# Mutating a nanobody against a Flavobacteriales carrier domain-containing protein

Target, a carrier domain-containing protein from Flavobacteriales: MENQEEVYEKVYGIIADIAECDVKDLSPDTDLSNEMGVTSLMGLEVLVELERNFEVSLDEEILIKMTTPKDIVAILNEELAN

Starting nanobody, numbered sequentially along the chain: QVQLQESGGGLVAAGGSLRLSCAASGNSFSNYRMGWYRQAPGKERELVASISVIDFTNYADSVKGRFTISRDNAKNTVYLAMASLKPEDTAVYYCAARNVVLSYRRGSSLGEYDYWGQGTQVTVSS

Predicted complex (target, then binder):
């Protein structure tokens, strides 16, 4: 389990790769769909990479909750605590 | 790909200060986690300080309060300000970089850096 800053850095890296943006364009409150153009398909790709990189299992239902990087980190923290 | 060049090393008396610079060539510097490592003769290379893409910093316990890492993305440069230098700080200092956009393909460890500079010698006389 990595510290919170490292979790954010990994999450930003995954989002930036899939959405084809720079990590400097991301913040904890960035609306991924409205500000970065993350589509439903991209969201699924992000979910798959999160599962792989954090070694967690995430239901597809989580996609609707993945509005911002802060939301994603909160989801990950909950899963990693179990 | 990025190339790194350190500068600013030299000989300094104990209690003195130095500022190291690491110039990066290449694009997308803001996507790189940057770090400073050091290696004294006969010792393993150790992390001194790191700075994330979100400007979060981490320091080895031996340098906390004395060293400050910072970055200037507009100049593609990372710095290490070293104050209250001790003879124990004598080492070759290396700049290192990891592209965080691609790092998820290498697993979860943040200790792996892809690019390294040639190093700059810091010698602190007693």
């Amino acid at each position: 389990m990595e510290n919170q800053e490292e979790v954010y850095e990994k999450v930003y890296g995954i989002i930036a790769d899939i959405a084809e943006c720079d990590v400097k364009d991301l913040s904890p409150d960035t609306d991924l769909s409205n500000e970065m153009g993350v589509t439903s398909l991209m969201g699924l790709e992000v979910l798959v990479e999160l599962e792989r990189n954090f070694e967690v299992s995430l239901d597809e239902e989580i996609l609707i909750k993945m509005t911002t990087p802060k939301d994603i980190v909160a989801i990950l923290n909950e899963e990693l605590a179990n | 790909q990025v190339q790194l060049q350190e500068s600013g090393g030299g000989l300094v008396a104990a209690g003195g200060s130095l500022r190291l610079s690491c110039a990066a060539s290449g694009n997308s510097f803001s996507n790189y986690r940057m770090g400073w490592y050091r290696q004294a003769p006969g010792k393993e290379r150790e992390l001194v300080a790191s700075i994330s893409v979100i400007d979060f910093t981490n320091y080895a316990d031996s340098v906390k309060g004395r060293f400050t890492i910072s970055r200037d993305n507009a100049k593609n440069t990372v710095y290490l300000a070293m104050a209250s230098l001790k003879p124990e700080d004598t080492a070759v200092y290396y700049c290192a970089a990891r592209n965080v956009v691609l790092s998820y393909r290498r697993g979860s460890s943040l200790g792996e850096y892809d690019y390294w500079g040639q190093g700059t010698q810091v010698t602190v006389s007693s």

Every structure here, and every gain, loss or tie in binding, is a computational estimate rather than a measurement.

## S30→L

The starting nanobody could not be placed reliably on the target, so S30, in its CDR1 loop, had no known partners. Taken alone, S30→L was predicted to bind less tightly than the start. The larger, greasier leucine left the placement uncertain, with no contacts to explain the drop.

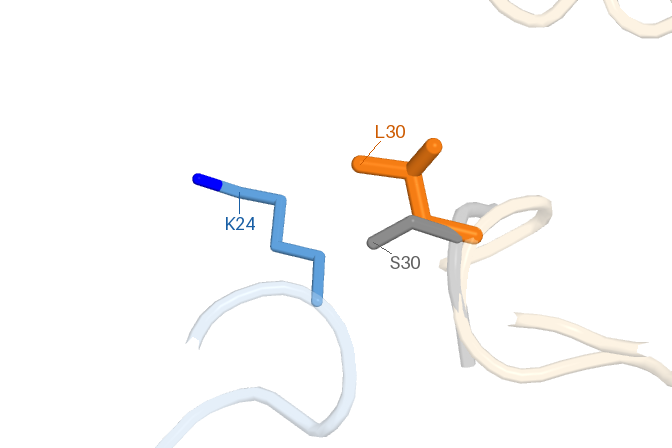
S30→L near target K24, with the old side chain gray, the new one orange and target residues blue. Throughout, dashed lines are the polar contacts of just the one model drawn; a bond that most other predictions lack is treated as absent in the text.

## R33→N + S108→H

The nanobody's R33 (CDR1) and S108 (CDR3) also had no assignable contacts. The outcome of replacing both was a less stable predicted complex, still without a dependable pose. Losing a positive charge may have hurt against this acidic target, but the two mutations could not be separated.

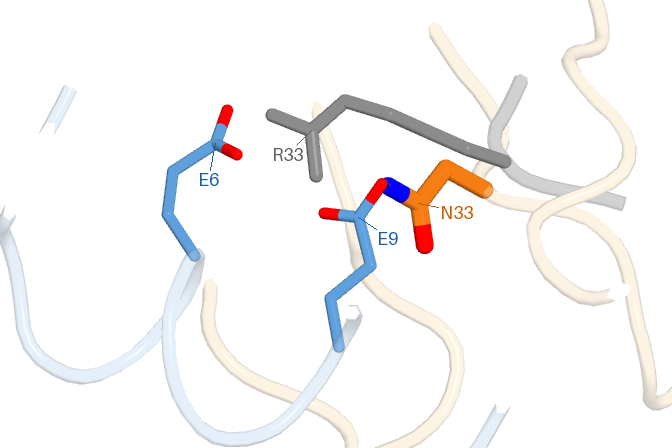
R33→N with target E6 and E9.

## S109→P + L110→G

These CDR3 neighbors likewise had no known partners. With both mutated, the predicted interaction was essentially undisturbed. Proline restricts a backbone and glycine loosens it, but no clear binding mode emerged, and the start remained the best design so far.

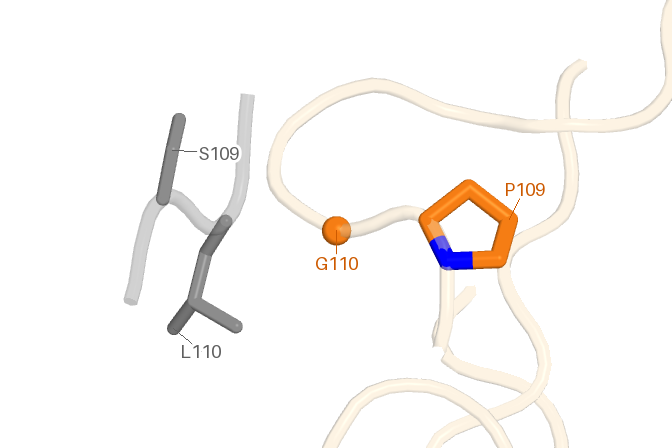
S109→P + L110→G, with the old binder laid onto the new pose and no target residue close enough to draw.

## I54→L + R105→K

Two conservative swaps came next, at I54 in CDR2 and R105 in CDR3, neither with established contacts. Together they pushed predicted binding upward, making this the best design so far.

A credible pose now appeared. The nanobody's L54 lay against target Y8 and Y12, while K105 formed a salt bridge with target D17. Leucine suits aromatic surfaces and lysine suits an acid, though the old residues offered similar chemistry. Shape and reach may have mattered, and either mutation could have been responsible.

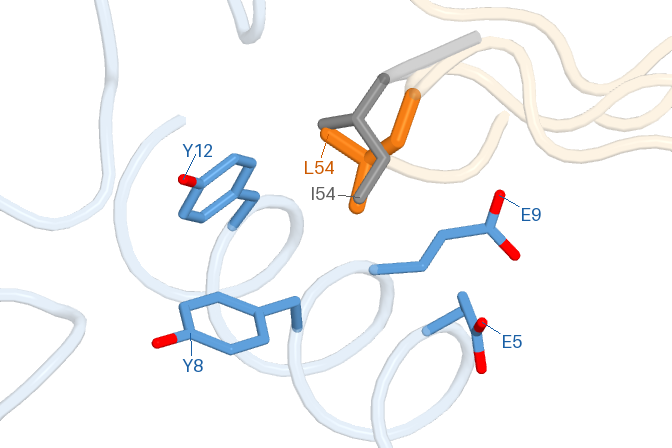
I54→L with target E5, Y8, E9 and Y12.

## R33→G + Y104→Q

In that new design, R33 formed a salt bridge with target E9. Y104, in CDR3, nestled against target G13, I14, D17, E49 and N53, hydrogen-bonded to D17 and made a backbone hydrogen bond to R52. The variant replacing both was predicted to bind far less tightly, and it lost its defined pose. Giving up a charge pair and a well-seated ring at once probably removed too much support.

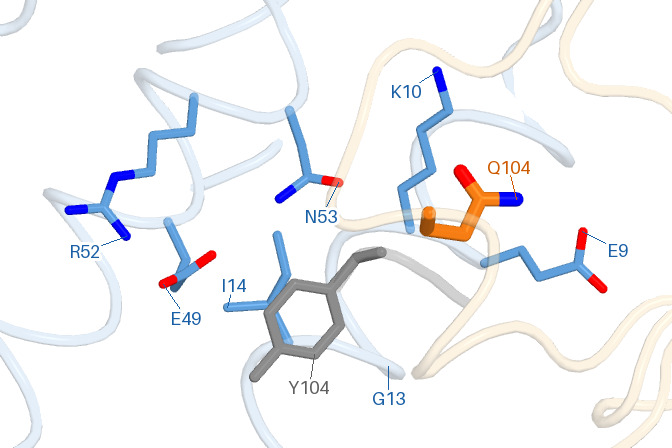
Y104→Q with target E9, K10, G13, I14, E49, R52 and N53.

## V101→A

The nanobody's V101, in CDR3, rested on target A16 and D17. Trimming it to alanine left the modelled complex about as stable as before. A101 still touched D17, suggesting that valine's extra methyl groups contributed little. The design kept valine for now.

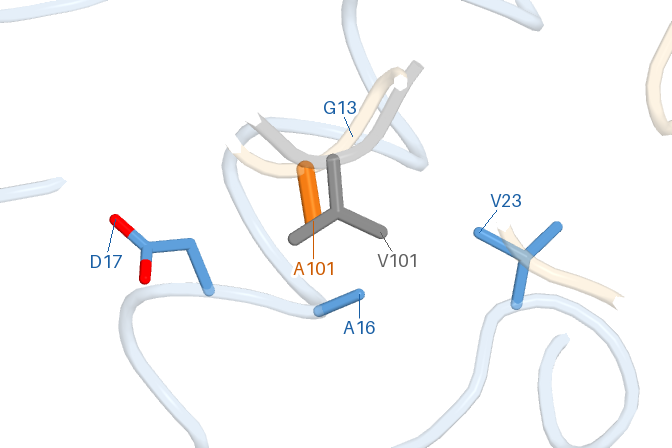
V101→A with target G13, A16, D17 and V23.

## N31→P + V101→T

N31, in CDR1, hydrogen-bonded to target D22 and the backbone of target V23, while V101 leaned on A16 and D17. These mutations severely undermined the predicted interaction, leaving no trustworthy pose. Proline cannot reproduce asparagine's hydrogen bonds, and threonine puts a hydroxyl where a methyl group sat. Either could have done the damage.

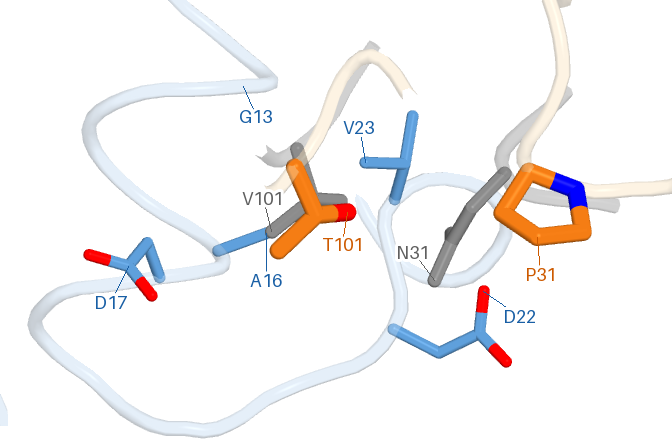
N31→P + V101→T with target G13, A16, D17, D22 and V23.

## R33→K + F56→V

R33 paired with target E9, and F56, in CDR2, lay against target E5. Changing both pushed computed binding downward and made the placement uncertain. Lysine keeps the charge but lacks arginine's flat, forked tip, and valine covers less surface than phenylalanine, so both contacts may have suffered.

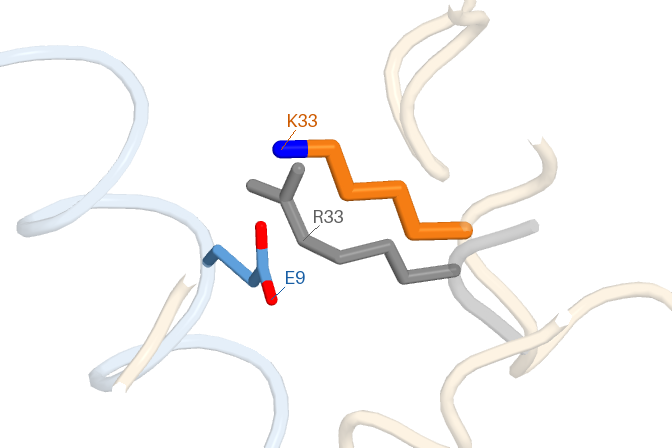
R33→K with target E9.

## N31→S + L54→V

N31 supplied hydrogen bonds to target D22 and V23, and L54 sat against target Y8 and Y12. This variant was expected to bind much less tightly than the best design so far, and no convincing pose was found. Both replacements are shorter and may have fallen short of their partners.

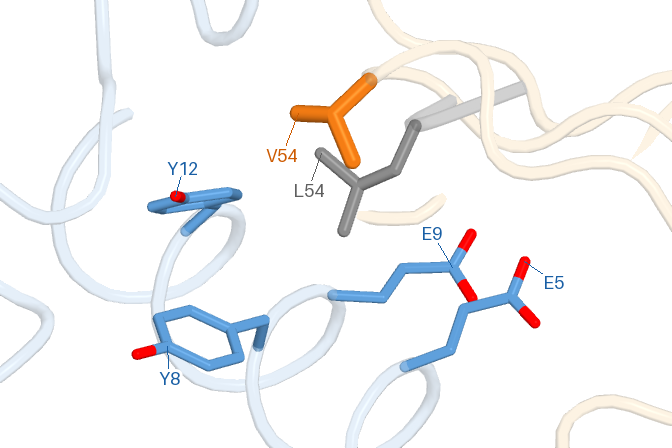
L54→V with target E5, Y8, E9 and Y12.

## V100→L

The nanobody's V100, in CDR3, pressed against target E9. Swapping in leucine greatly destabilized the predicted complex, which no longer had a clear arrangement. Both residues are hydrophobic and leucine is only one carbon larger, so the likely lesson is that this spot demands a compact shape.

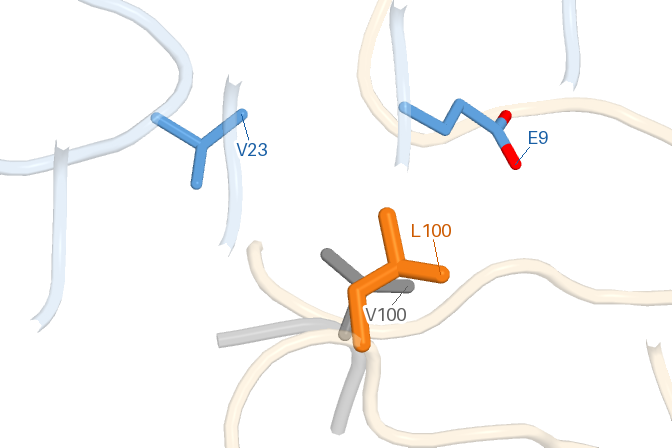
V100→L with target E9 and V23.

## L54→Y + L102→F

L54 contacted the target's Y8 and Y12, whereas L102, in CDR3, only grazed target D17. With aromatic rings at both positions, the modelled interaction was badly weakened and the pose became unreliable. Tyrosine may have been too bulky for leucine's place, although phenylalanine at 102 could also have been at fault.

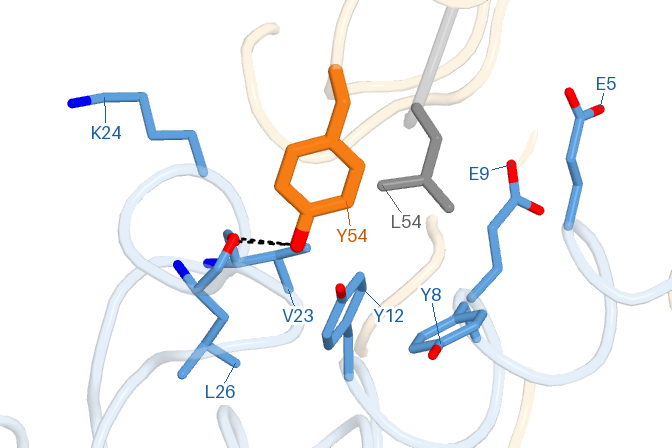
L54→Y with target E5, Y8, E9, Y12, V23, K24 and L26.

## V100→Q + V101→H

These adjacent valines touched the target helix, V100 at E9 and V101 at A16 and D17. Replacing them sent predicted binding sharply downward, with no settled pose. Both newcomers are larger and more polar, plausibly a poor fit where the loop runs close to the helix.

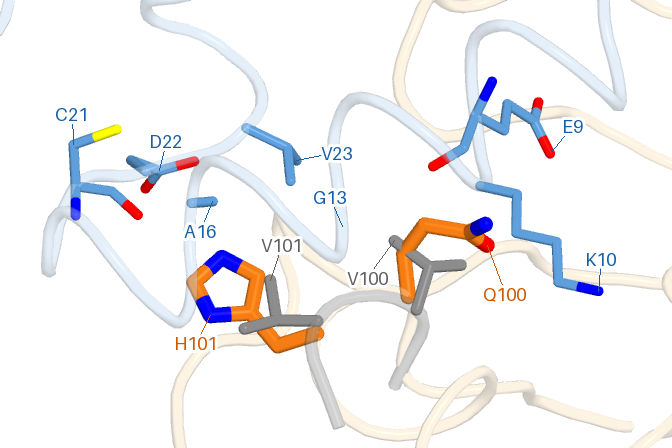
V100→Q + V101→H with target E9, K10, G13, A16, C21, D22 and V23.

## V101→A + L102→K

V101 rested on target A16 and D17, and L102 brushed D17. This variant was predicted to bind more tightly and became the best design so far.

A101 now only skimmed target G13, A16 and D17, and K102 had no lasting partner. Since V101→A alone had been neutral, the gain probably came from the lysine or the combination. The contacts did not explain it, but trading a little-used hydrophobic side chain for a positive charge may suit an acidic target.

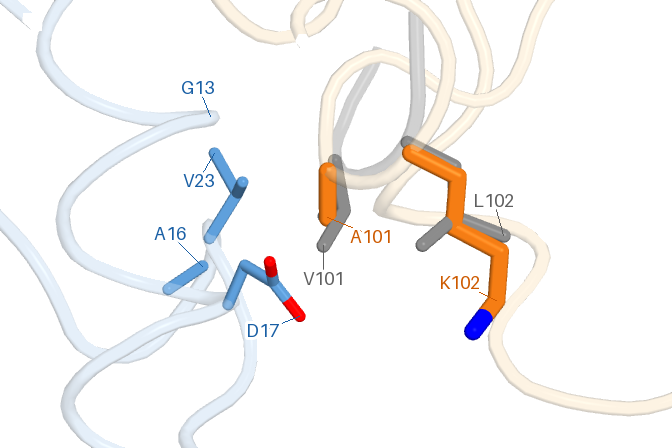
V101→A + L102→K with target G13, A16, D17 and V23.

## F56→Y + Y104→K

F56 still lay against target E5, and Y104 retained its network with target G13, I14, D17, E49, R52 and N53. The result of mutating both was a less stable computed complex.

Y56 kept the E5 contact, but K104 made only glancing contact with D17, E49 and R52. The nanobody's K105 lost its salt bridge to D17, while its S103 gained side-chain and backbone hydrogen bonds to that residue. This pointed toward the missing ring at 104, though that mutation was not tested alone.

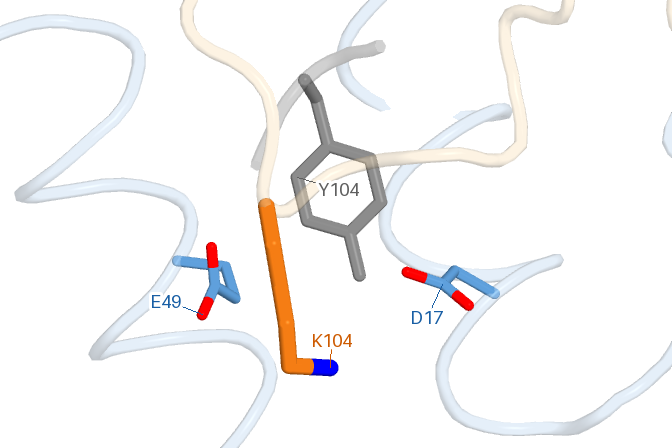
Y104→K with target D17 and E49, the old binder laid onto the new pose.

## R33→K

In the best design so far, R33 both lay along target E9 and formed a salt bridge with it. The switch to lysine, this time by itself, undermined the predicted interaction. K33 hardly reached E9, and the nanobody's V53 lost its backbone hydrogen bond to the same glutamate. Charge alone was apparently insufficient: arginine's reach and shape seemed to hold this patch together.

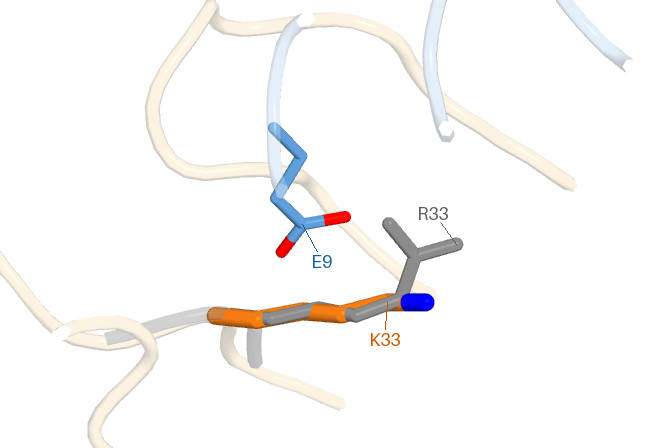
R33→K with target E9.

## V53→F + Y104→P

V53, in CDR2, made that backbone hydrogen bond and contacted target E9 and V23, while Y104 spanned the patch around target D17 and E49. This pair drove expected binding far downward and left the pose unresolved. Phenylalanine may have crowded valine's site, while proline removed tyrosine's ring and hydroxyl and constrained the loop.

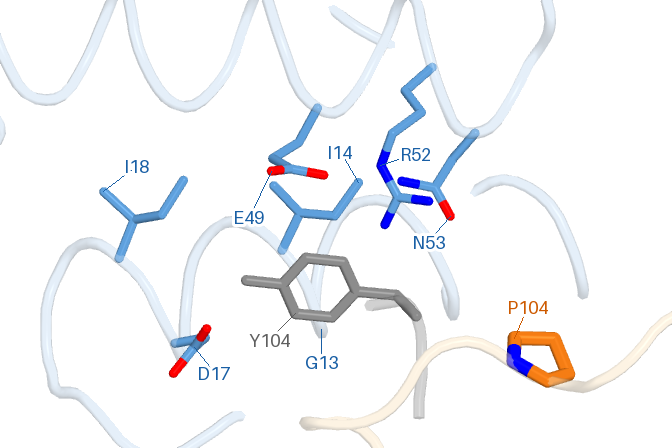
Y104→P with target G13, I14, D17, I18, E49, R52 and N53, the variant laid onto the earlier design's pose.

## R98→V

The nanobody's R98, in CDR3, also formed a salt bridge with target E9. On its own, R98→V was predicted to bind far more tightly than the best design so far, and it was kept.

V98 made no steady contact with the target, so new contacts did not account for the gain. Perhaps two arginines had crowded one glutamate, or valine better supported the loop's shape.

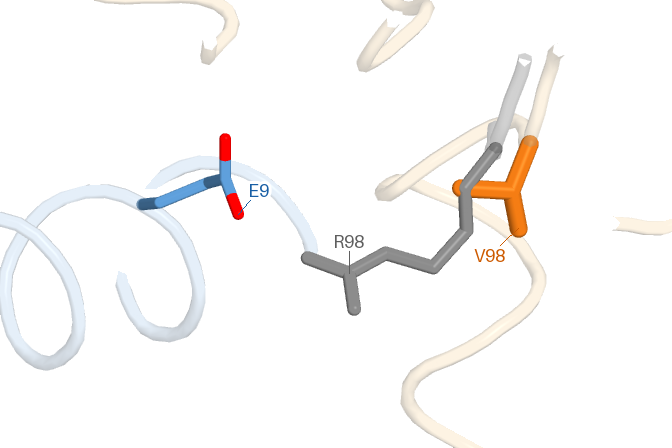
R98→V with target E9.

## What this target wants from a binder

The best design overall carried I54→L + R98→V + V101→A + L102→K + R105→K. It had a confidently modelled interface and was predicted to bind far better than the start.

Final nanobody: QVQLQESGGGLVAAGGSLRLSCAASGNSFSNYRMGWYRQAPGKERELVASISVLDFTNYADSVKGRFTISRDNAKNTVYLAMASLKPEDTAVYYCAAVNVAKSYKRGSSLGEYDYWGQGTQVTVSS

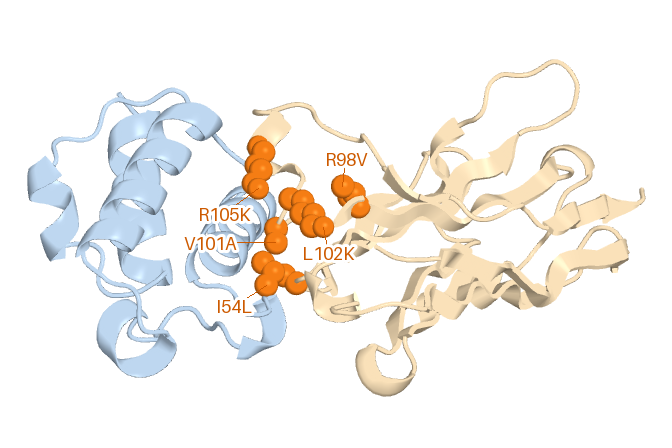
The final complex, with the target pale blue, the binder pale orange and side chains that differ from the start as orange spheres.

The predictions favor a binder built around two target acids, E9 and D17. At E9, they favor arginine at nanobody position 33, with compact valines at 53 and 100. Around D17, they favor tyrosine at 104 for broad packing and hydrogen bonding, lysine at 105 for a salt bridge, and a small nonpolar residue at 101.

The remaining contacts came from the nanobody's L54 against target Y8 and Y12, F56 against E5, and N31 hydrogen-bonding to the V23 backbone. Valine at 98 and lysine at 102 were favored without steady target contact. Apart from positions 33, 98, 100 and 101, these preferences rest on paired mutations and are less certain.

The predictions argue against replacing R33, even with lysine, enlarging V100, removing the ring at 104, or moving far from leucine's shape at 54. They also caution against treating every salt bridge as an asset: E9 was better served by R33 alone than by R33 and R98 together.